The target is a Sel1 repeat family protein from Pseudomonas.

Target sequence: MRSKFAAAAWLLSLLPLAAHAAPGDSDLAQARELLSLSQSSIKDYDLLTTQGGTDPALQTQFVNYVTFAREALPALRRSAEEGNAAGQYLLAMTLRIPSVGPSEKQEAVCDLLMRSAKQNFLPAALVGPSICQEQMAPQDMQGGLKQAIEQAPRHAAYYPMQSPAYRLCVHNQRAAFPLPELTQAEFEAEAYFELARRTKAVSRRGQEERLRYLRLAMERDCEGAKSAVAALEARLKS

Starting nanobody, numbered sequentially along its chain: QVQLVESGGGLVQAEGSLRLSCLVSGDTSDIFMGGWYRQAPGKQREFVARIFWDDDTKYADSVRGRFTISKDNSKKTLYLQMGSLQPEDTAVYYCRLFGFRSYWGQGTQVTVSS

The predicted pose of the binder on its target:
């Protein structure tokens, strides 16, 4: 009887995953369901690019893609306003879709990405500089990217999360449209490769530091880092 | 009302280069994709290249490495830089914009002499 009550008490104390919910998580989950419907509406985008005509079904797919993304905006805005880092990231990325956000959207998008990155949300810290070159690229984001990697476990529940457009780990290839989602490990791999790319490798110490980051990316299955690792290992042995 | 005007076609010798332009007038805020297509005599229209609103590009295998699609949003212009041209590239080239509606240009002739 004592062990059954103890087991029940421990199960009850472990059951409230909502006890770990951050502000804006409920609104984010609602928005992500609608964003999933938006993404699934684009089924045959290769036909859009490789077929020569106007296909009414493809037109309908893009209309539905935009419509569901627009329907997600109220919940995304509430999540972002509550300070949710993943909500801020997804709102920014969703506003960039043509006809979903306003035509003059760059300032709002970059404010959201900066706020999310200041909370050490790794997707925003990684993606923001490429979208917001004026607002984020002049700042030294190397220190911020390191902190975002270290803090990534705090945000584990939000993964998989929408990918960057280009991935160093797949030889800088453009991701398919619509953008897939990446695991936390895949985001970390991209971030380590980016840190390596930003590390000056003039001195031996700099070359060793770049190599350390490339190896951390490879530990996370970053195929695109293999040749850079081999090249630096050879240089350092000579 | 969106209108598309192609220019830059003409006669060129094999191994030559051309740059096609597609000037866009009207509201393009809802456009997801710009693309180039071509139709050779007696053939169906075929895909050449496309660029998405976020600058993602894709090419037909027959032109990969020789052609480059680009856009300039400030000039409302879609480009196709064509290099290492061969006689089989001879066609009418059409630009396309796609979004809530699909828009086609009237085409520009490219002829590559052997």
């Amino acid at each position: 009887m004592r062990s059954k009550f103890a087991a029940a008490a421990w199960l009850l104390s472990l059951l409230p995953l909502a006890a770990h919910a951050a502000p804006g998580d409920s609104d984010l989950a609602q928005a992500r369901e609608l964003l999933s419907l938006s993404q699934s509406s684009i089924k045959d985008y290769d036909l859009l690019t490789t077929q020569g005509g106007t296909d009414p079904a493809l037109q309908t797919q893009f209309v539905n893609y935009v419509t569901f993304a627009r329907e997600a905006l109220p919940a995304l805005r509430r999540s972002a306003e509550e300070g949710n880092a993943a909500g801020q990231y997804l709102l920014a990325m969703t506003l960039r879709i043509p006809s979903v956000g306003p035509s003059e959207k760059q300032e709002a998008v970059c404010d959201l990405l900066m706020r999310s990155a200041k909370q050490n949300f790794l997707p925003a810290a990684l993606v923001g500089p490429s979208i917001c070159q004026e607002q984020m690229a002049p700042q030294d984001m190397q220190g911020g990217l390191k902190q975002a990697i270290e803090q990534a476990p705090r945000h584990a529940a939000y993964y998989p999360m929408q990918s960057p457009a280009y991935r160093l780990c797949v030889h800088n290839q453009r991701a398919a449209f619509p953008l897939p989602e990446l695991t936390q490990a895949e985001f970390e791999a991209e971030a380590y490769f980016e840190l390596a790319r930003r590390t000056k490798a003039v001195s031996r110490r700099g070359q060793e530091e770049r190599l350390r980051y490339l190896r951390l990316a490879m530990e996370r299955d970053c195929e695109g880092a293999k040749s850079a690792v081999a090249a630096l290992e050879a240089r350092l042995k000579s | 009302q969106v209108q598309l005007v192609e220019s830059g076609g003409g006669l060129v010798q094999a191994e030559g280069s051309l740059r096609l332009s597609c000037l866009v007038s009207g509201d393009t805020s809802d456009i997801f994709m710009g693309g180039w297509y071509r139709q050779a005599p007696g053939k169906q229209r075929e895909f050449v290249a496309r660029i998405f609103w976020d600058d993602d590009t894709k090419y037909a295998d027959s032109v990969r490495g020789r052609f480059t699609i680009s856009k300039d949003n400030s000039k409302k212009t879609l480009y196709l830089q064509m290099g290492s041209l061969q006689p089989e590239d001879t066609a009418v080239y059409y630009c396309r914009l796609f979004g809530f509606r699909s828009y086609w240009g009237q085409g520009t002739q490219v002829t590559v002499s052997s």

All structures and outcomes here are computed predictions, with nothing measured in a laboratory.

The first candidate puts serine in place of Arg50 and lysine in place of Phe52, both in the binder's CDR2. Arg50 has no consistent partner, while Phe52 rests against target Phe177. The pair ranks far worse than the starting design. No reliable pose emerges; lysine may suit an aromatic neighbour poorly, but either mutation could be responsible.

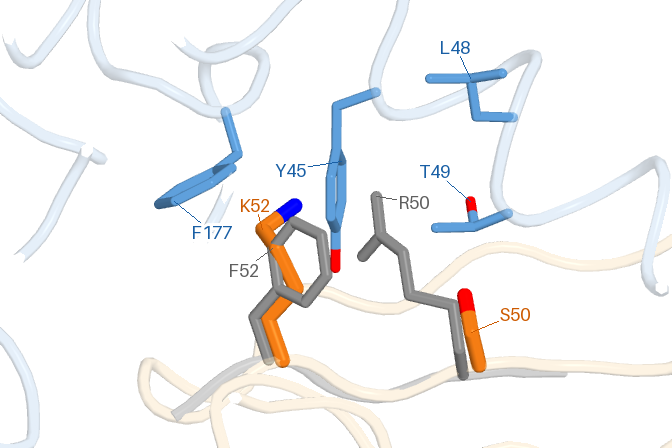
Serine in place of Arg50 and lysine in place of Phe52 (old side chains gray, new orange), with target Tyr45, Leu48, Thr49 and Phe177 in blue. Dashes in these pictures mark polar contacts in a single prediction; the text follows the consensus of the predictions, so the two can differ.

Tyrosine in place of Arg50 changes the unpartnered arginine alone. This ranks far worse. The binder cannot be placed with confidence, a result the starting contacts do not explain.

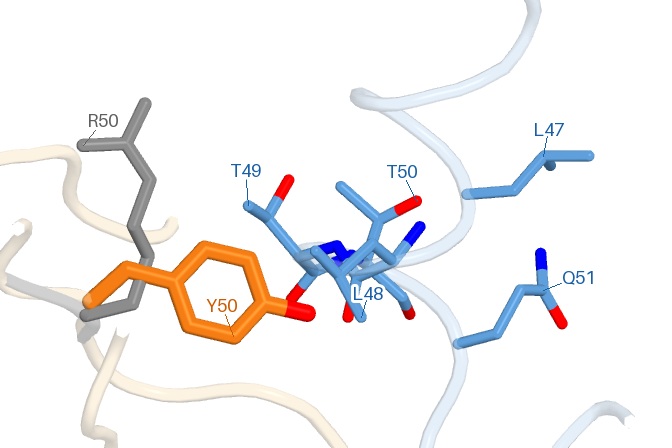
Tyrosine in place of Arg50, overlaid on the earlier pose, with target Leu48, Thr49 and Thr50.

In CDR3, tyrosine in place of Arg101 replaces another arginine without a steady target contact. The candidate ranks worse. Tyrosine only grazes target Gln59, leaving the cause unclear.

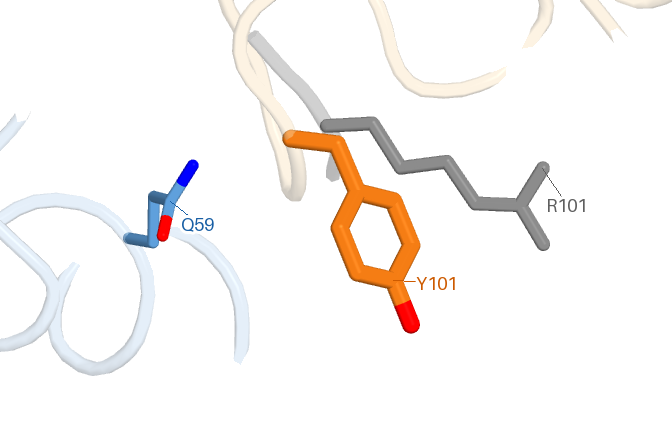
Tyrosine in place of Arg101, with target Gln59.

Tyrosine in place of Phe52 adds a hydroxyl to the ring that meets target Phe177. The result ranks far worse. Its pose is uncertain, perhaps because this nonpolar contact has no room or hydrogen-bond partner for the hydroxyl.

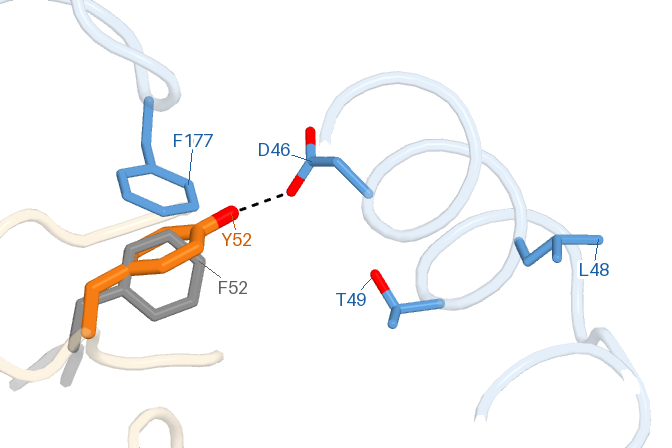
Tyrosine in place of Phe52, with target Asp46, Leu48, Thr49 and Phe177.

Next come isoleucine in place of Asp56 in CDR2 and asparagine in place of Ser102 in CDR3. Asp56 lies against target Arg174 and forms a salt bridge with it; Ser102 has no regular contact. This candidate ranks better, and both mutations enter the running best. Ile56 settles against target Ala165 and Leu179, while Asn102 brushes target Tyr45, Asp55, Leu58 and Gln59. Trading a salt bridge for hydrophobic packing plausibly helps, though neither mutation is tested alone.

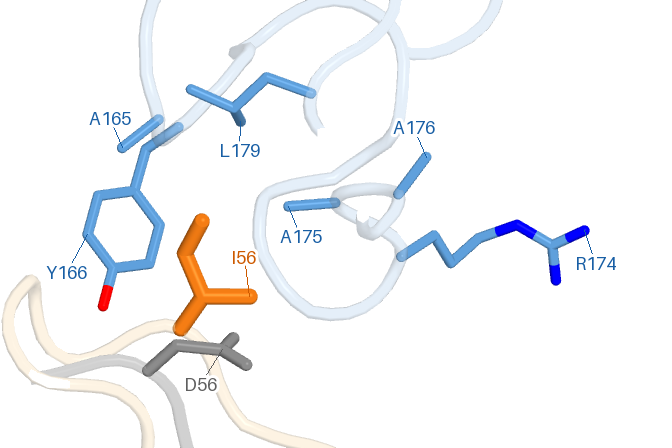
Isoleucine in place of Asp56, with target Ala165, Arg174, Ala175 and Leu179.

Leucine in place of Gly99 and isoleucine in place of Phe100 alter adjacent CDR3 positions. Gly99 lightly touches target Tyr45 and Phe62. Phe100 leans on target Phe62 and Val63, and its backbone hydrogen-bonds to target Gln59. Together they rank far worse than the running best. No dependable pose results. Leucine may crowd a tight spot, or the lost ring may matter.

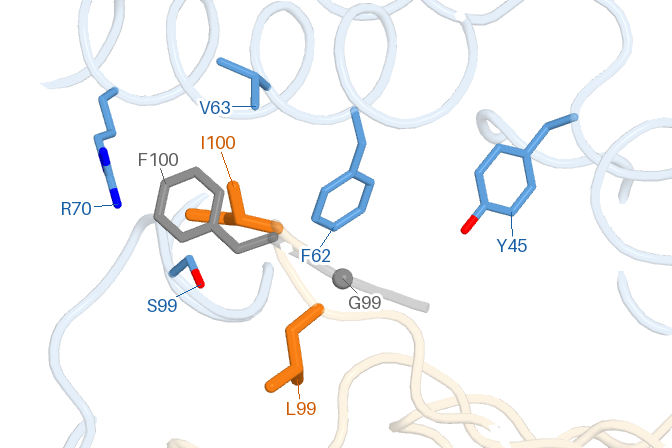
Leucine in place of Gly99 and isoleucine in place of Phe100, with target Tyr45, Phe62 and Val63.

Another candidate combines tyrosine in place of Asp30, in CDR1, with glutamine in place of Arg50. Asp30 skims target Phe62 and Ser99, and in the running best Arg50 now forms a salt bridge with target Asp46. The combination ranks far worse. Its placement is unresolved; losing the positive charge opposite Asp46 is one possible cause, and tyrosine's bulk another.

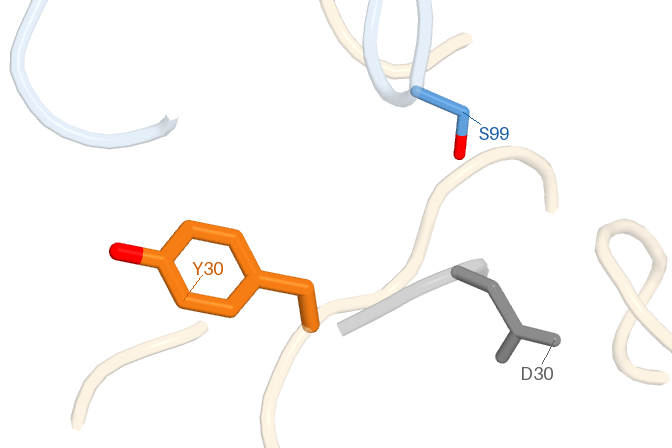
Tyrosine in place of Asp30, overlaid on the earlier pose, with target Ser99.

Isoleucine in place of Phe100 now appears alone, removing the ring beside target Phe62 and Val63. It ranks worse. The backbone bond to target Gln59 survives and binder Asp30 gains a hydrogen bond to target Ser99, but the side-chain packing disappears, a likely cost in this setting. The milder decline suggests that Leu99 added to the earlier pair's loss.

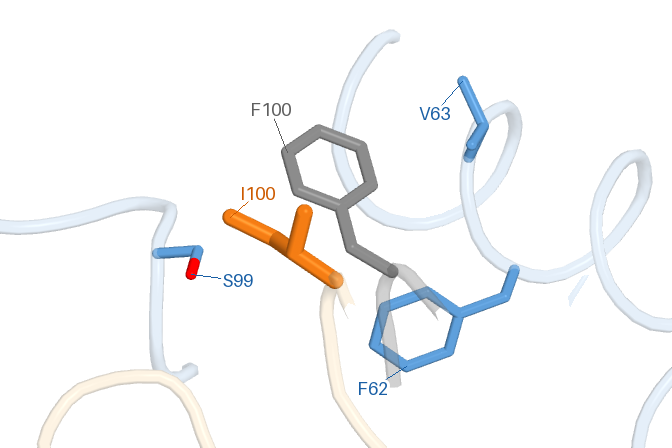
Isoleucine in place of Phe100, with target Phe62, Val63 and Ser99.

With isoleucine in place of Phe52, a branched aliphatic group replaces the ring touching target Phe177. This ranks better and becomes the running best. Ile52 keeps the same contact. Given the tyrosine result, the site seems to prefer a compact, wholly nonpolar side chain.

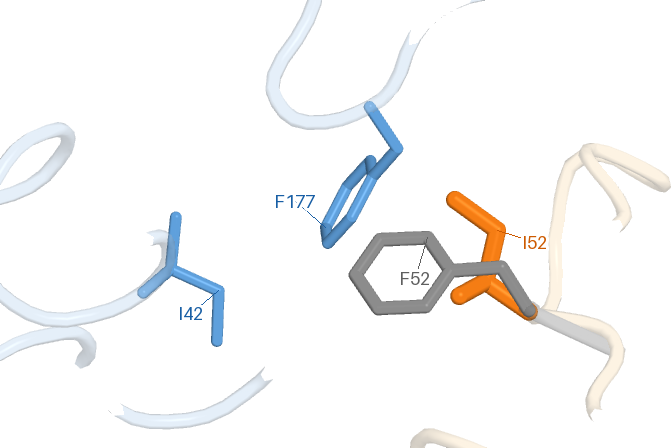
Isoleucine in place of Phe52, with target Ile42 and Phe177.

Phenylalanine in place of Trp53 shrinks a CDR2 residue that spans target Arg96, Ile97 and Pro98. The smaller ring ranks worse. It reaches only Pro98, suggesting that tryptophan's broad face is needed to cover this stretch.

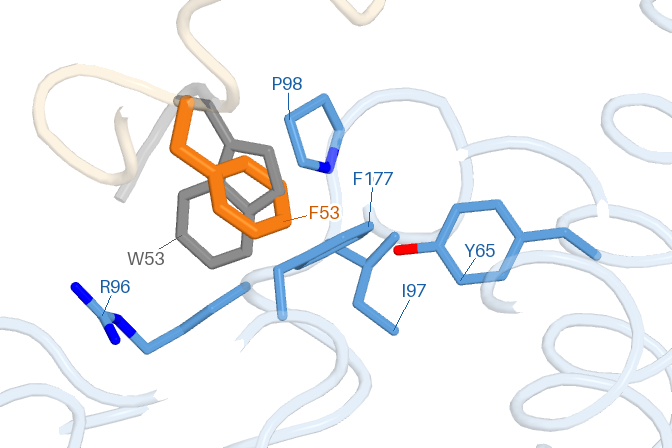
Phenylalanine in place of Trp53, with target Arg96, Ile97 and Pro98.

Valine in place of Ser29, in CDR1, accompanies threonine in place of Arg50. Ser29 has a glancing contact with target Ser99, and Arg50 pairs with target Asp46. Against the running best, this ranks worse. Val29 finds no lasting partner and Thr50 just reaches target Thr49, although binder Asn102 gains packing against target Asp55. The missing salt bridge is a plausible cause, but the two effects cannot be separated.

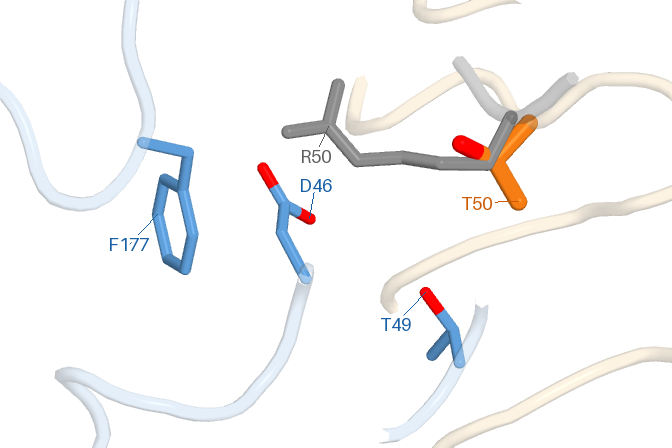
Threonine in place of Arg50, with target Asp46, Thr49 and Phe177.

Phenylalanine in place of Ile31, in CDR1, is paired with leucine in place of Gly99. Both old residues make faint contacts, Ile31 with target Pro98 and Gly99 with target Tyr45 and Phe62. The candidate ranks far worse. As with the other Leu99 candidate, no trustworthy pose appears, hinting that glycine's small size or backbone freedom matters, although Phe31 may contribute.

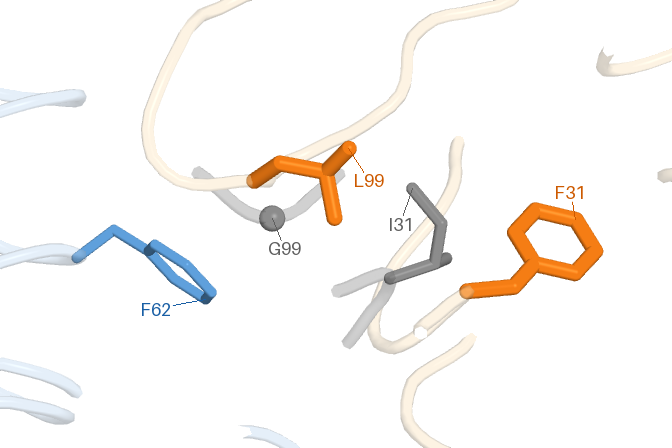
Phenylalanine in place of Ile31 and leucine in place of Gly99, with target Phe62.

Leucine in place of Phe98 and isoleucine in place of Phe100 remove two CDR3 rings. In the running best, Phe98 sits against target Tyr45 and Thr49, and Phe100 against target Phe62, Val63, Val66 and Ser99. The pair ranks better, and both are carried forward. Leu98 retains target Thr49, while Ile100 contacts target Phe62 and Ser99 and hydrogen-bonds through its backbone to target Gln59. Binder Phe32 gains packing against target Tyr45, and binder Asp30 a hydrogen bond to target Ser99. The smaller side chains may let CDR1 settle closer. Since Ile100 alone ranks worse in the earlier background, its effect seems to depend on Leu98, Ile52 or both, unless Leu98 simply outweighs its cost.

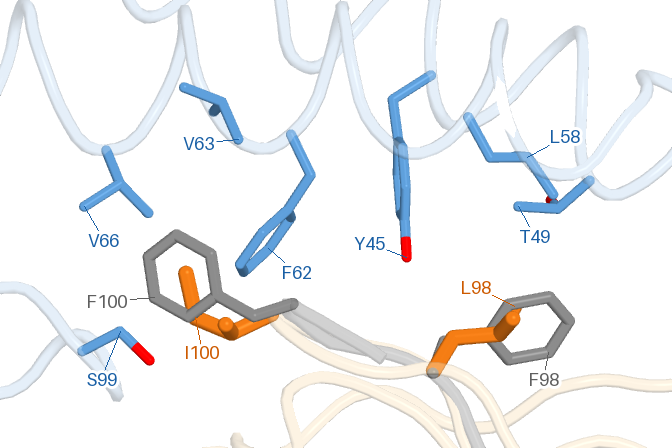
Leucine in place of Phe98 and isoleucine in place of Phe100, with target Tyr45, Thr49, Phe62 and Ser99.

Glycine in place of Asp30 and alanine in place of Ile100 trim two side chains, the first hydrogen-bonded to target Ser99 and the second resting on target Phe62 and Ser99. This ranks far worse. The pose shifts, and those interactions vanish, though the backbone bond to target Gln59 remains. Binder Phe32 loses target Ile42, Tyr45 and Phe62. New contacts, from binder Met33 to target Phe62 and from the binder's Gly99 backbone to target Tyr45, apparently cannot compensate. One or both trimmed side chains probably help position the loops.

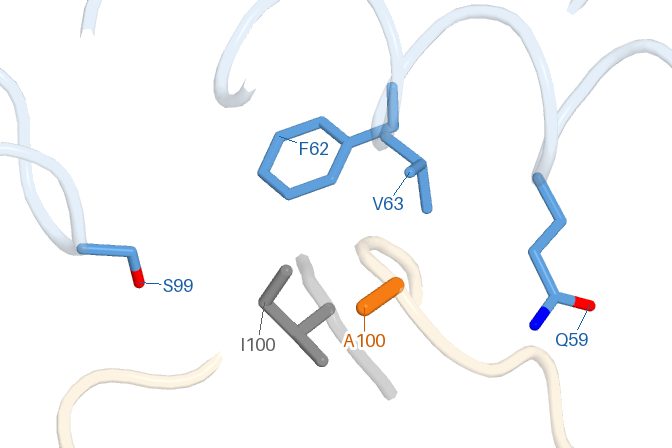
Alanine in place of Ile100, with target Gln59, Phe62, Val63 and Ser99.

Leucine in place of Ile31 comes with aspartate in place of Asn102. Ile31 grazes target Pro98, and Asn102 lightly meets target Tyr45, Asp55, Leu58 and Gln59. This pairing ranks worse. Leu31 keeps the faint contact, and Asp102 hydrogen-bonds to target Thr54. Despite some new contacts elsewhere, binder Phe32 loses target Ile42, and salt bridges break between binder Lys58 and target Asp46 and between binder Arg96 and target Asp55. Added negative charge near Asp55 may disturb this network, though Leu31 cannot be excluded.

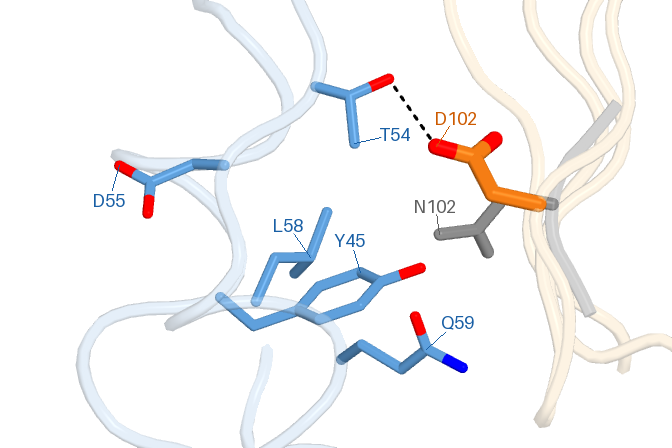
Aspartate in place of Asn102, with target Tyr45, Thr54, Asp55, Leu58 and Gln59.

The overall best design carries Ile52, Ile56, Leu98, Ile100 and Asn102. It ranks far better than the start, and its interface is predicted with confidence.

Final sequence: QVQLVESGGGLVQAEGSLRLSCLVSGDTSDIFMGGWYRQAPGKQREFVARIIWDDITKYADSVRGRFTISKDNSKKTLYLQMGSLQPEDTAVYYCRLLGIRNYWGQGTQVTVSS

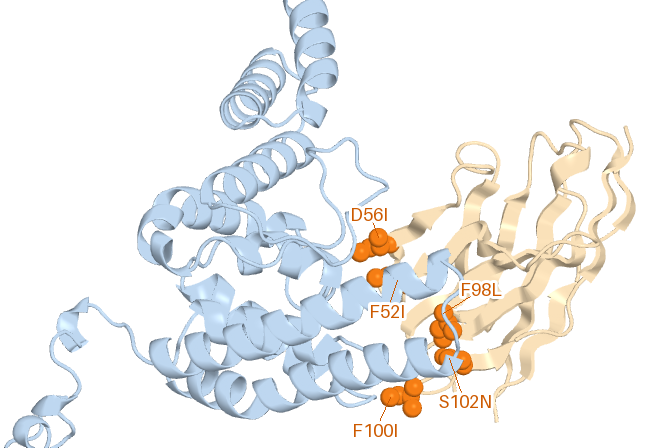
The final complex, with the target pale blue, the binder pale orange and side chains that differ from the start as orange spheres.

The predictions favor a binder that matches hydrophobic side chains to each patch. Aromatic Phe32 covers target Ile42, Tyr45, Phe62, Tyr65 and Phe177, and broad Trp53 spans target Arg96 through Pro98. Aliphatic Ile52 meets target Phe177, while Ile56 covers target Ala165, Ala175, Phe177 and Leu179. Leu98 and Ile100 are favored as a pair, the former against target Thr49 and the latter against target Phe62 and Ser99. Binder Met33 and Phe47 add packing around target Thr49 and Thr50.

They also favor positive charges opposite the target's aspartates: binder Arg50 and Lys58 at Asp46, and binder Arg96 at Asp55. Hydrogen bonds link binder Asp30 to target Ser99, binder Tyr37 to the target's Thr49 backbone, and the binder's Ile100 backbone to target Gln59. The predictions argue against replacing binder Arg50, placing a polar group at position 52 or shrinking Trp53. On the less certain evidence of paired mutations, they also disfavor bulk at binder position 99, trimming positions 30 and 100 together, and negative charge at 102.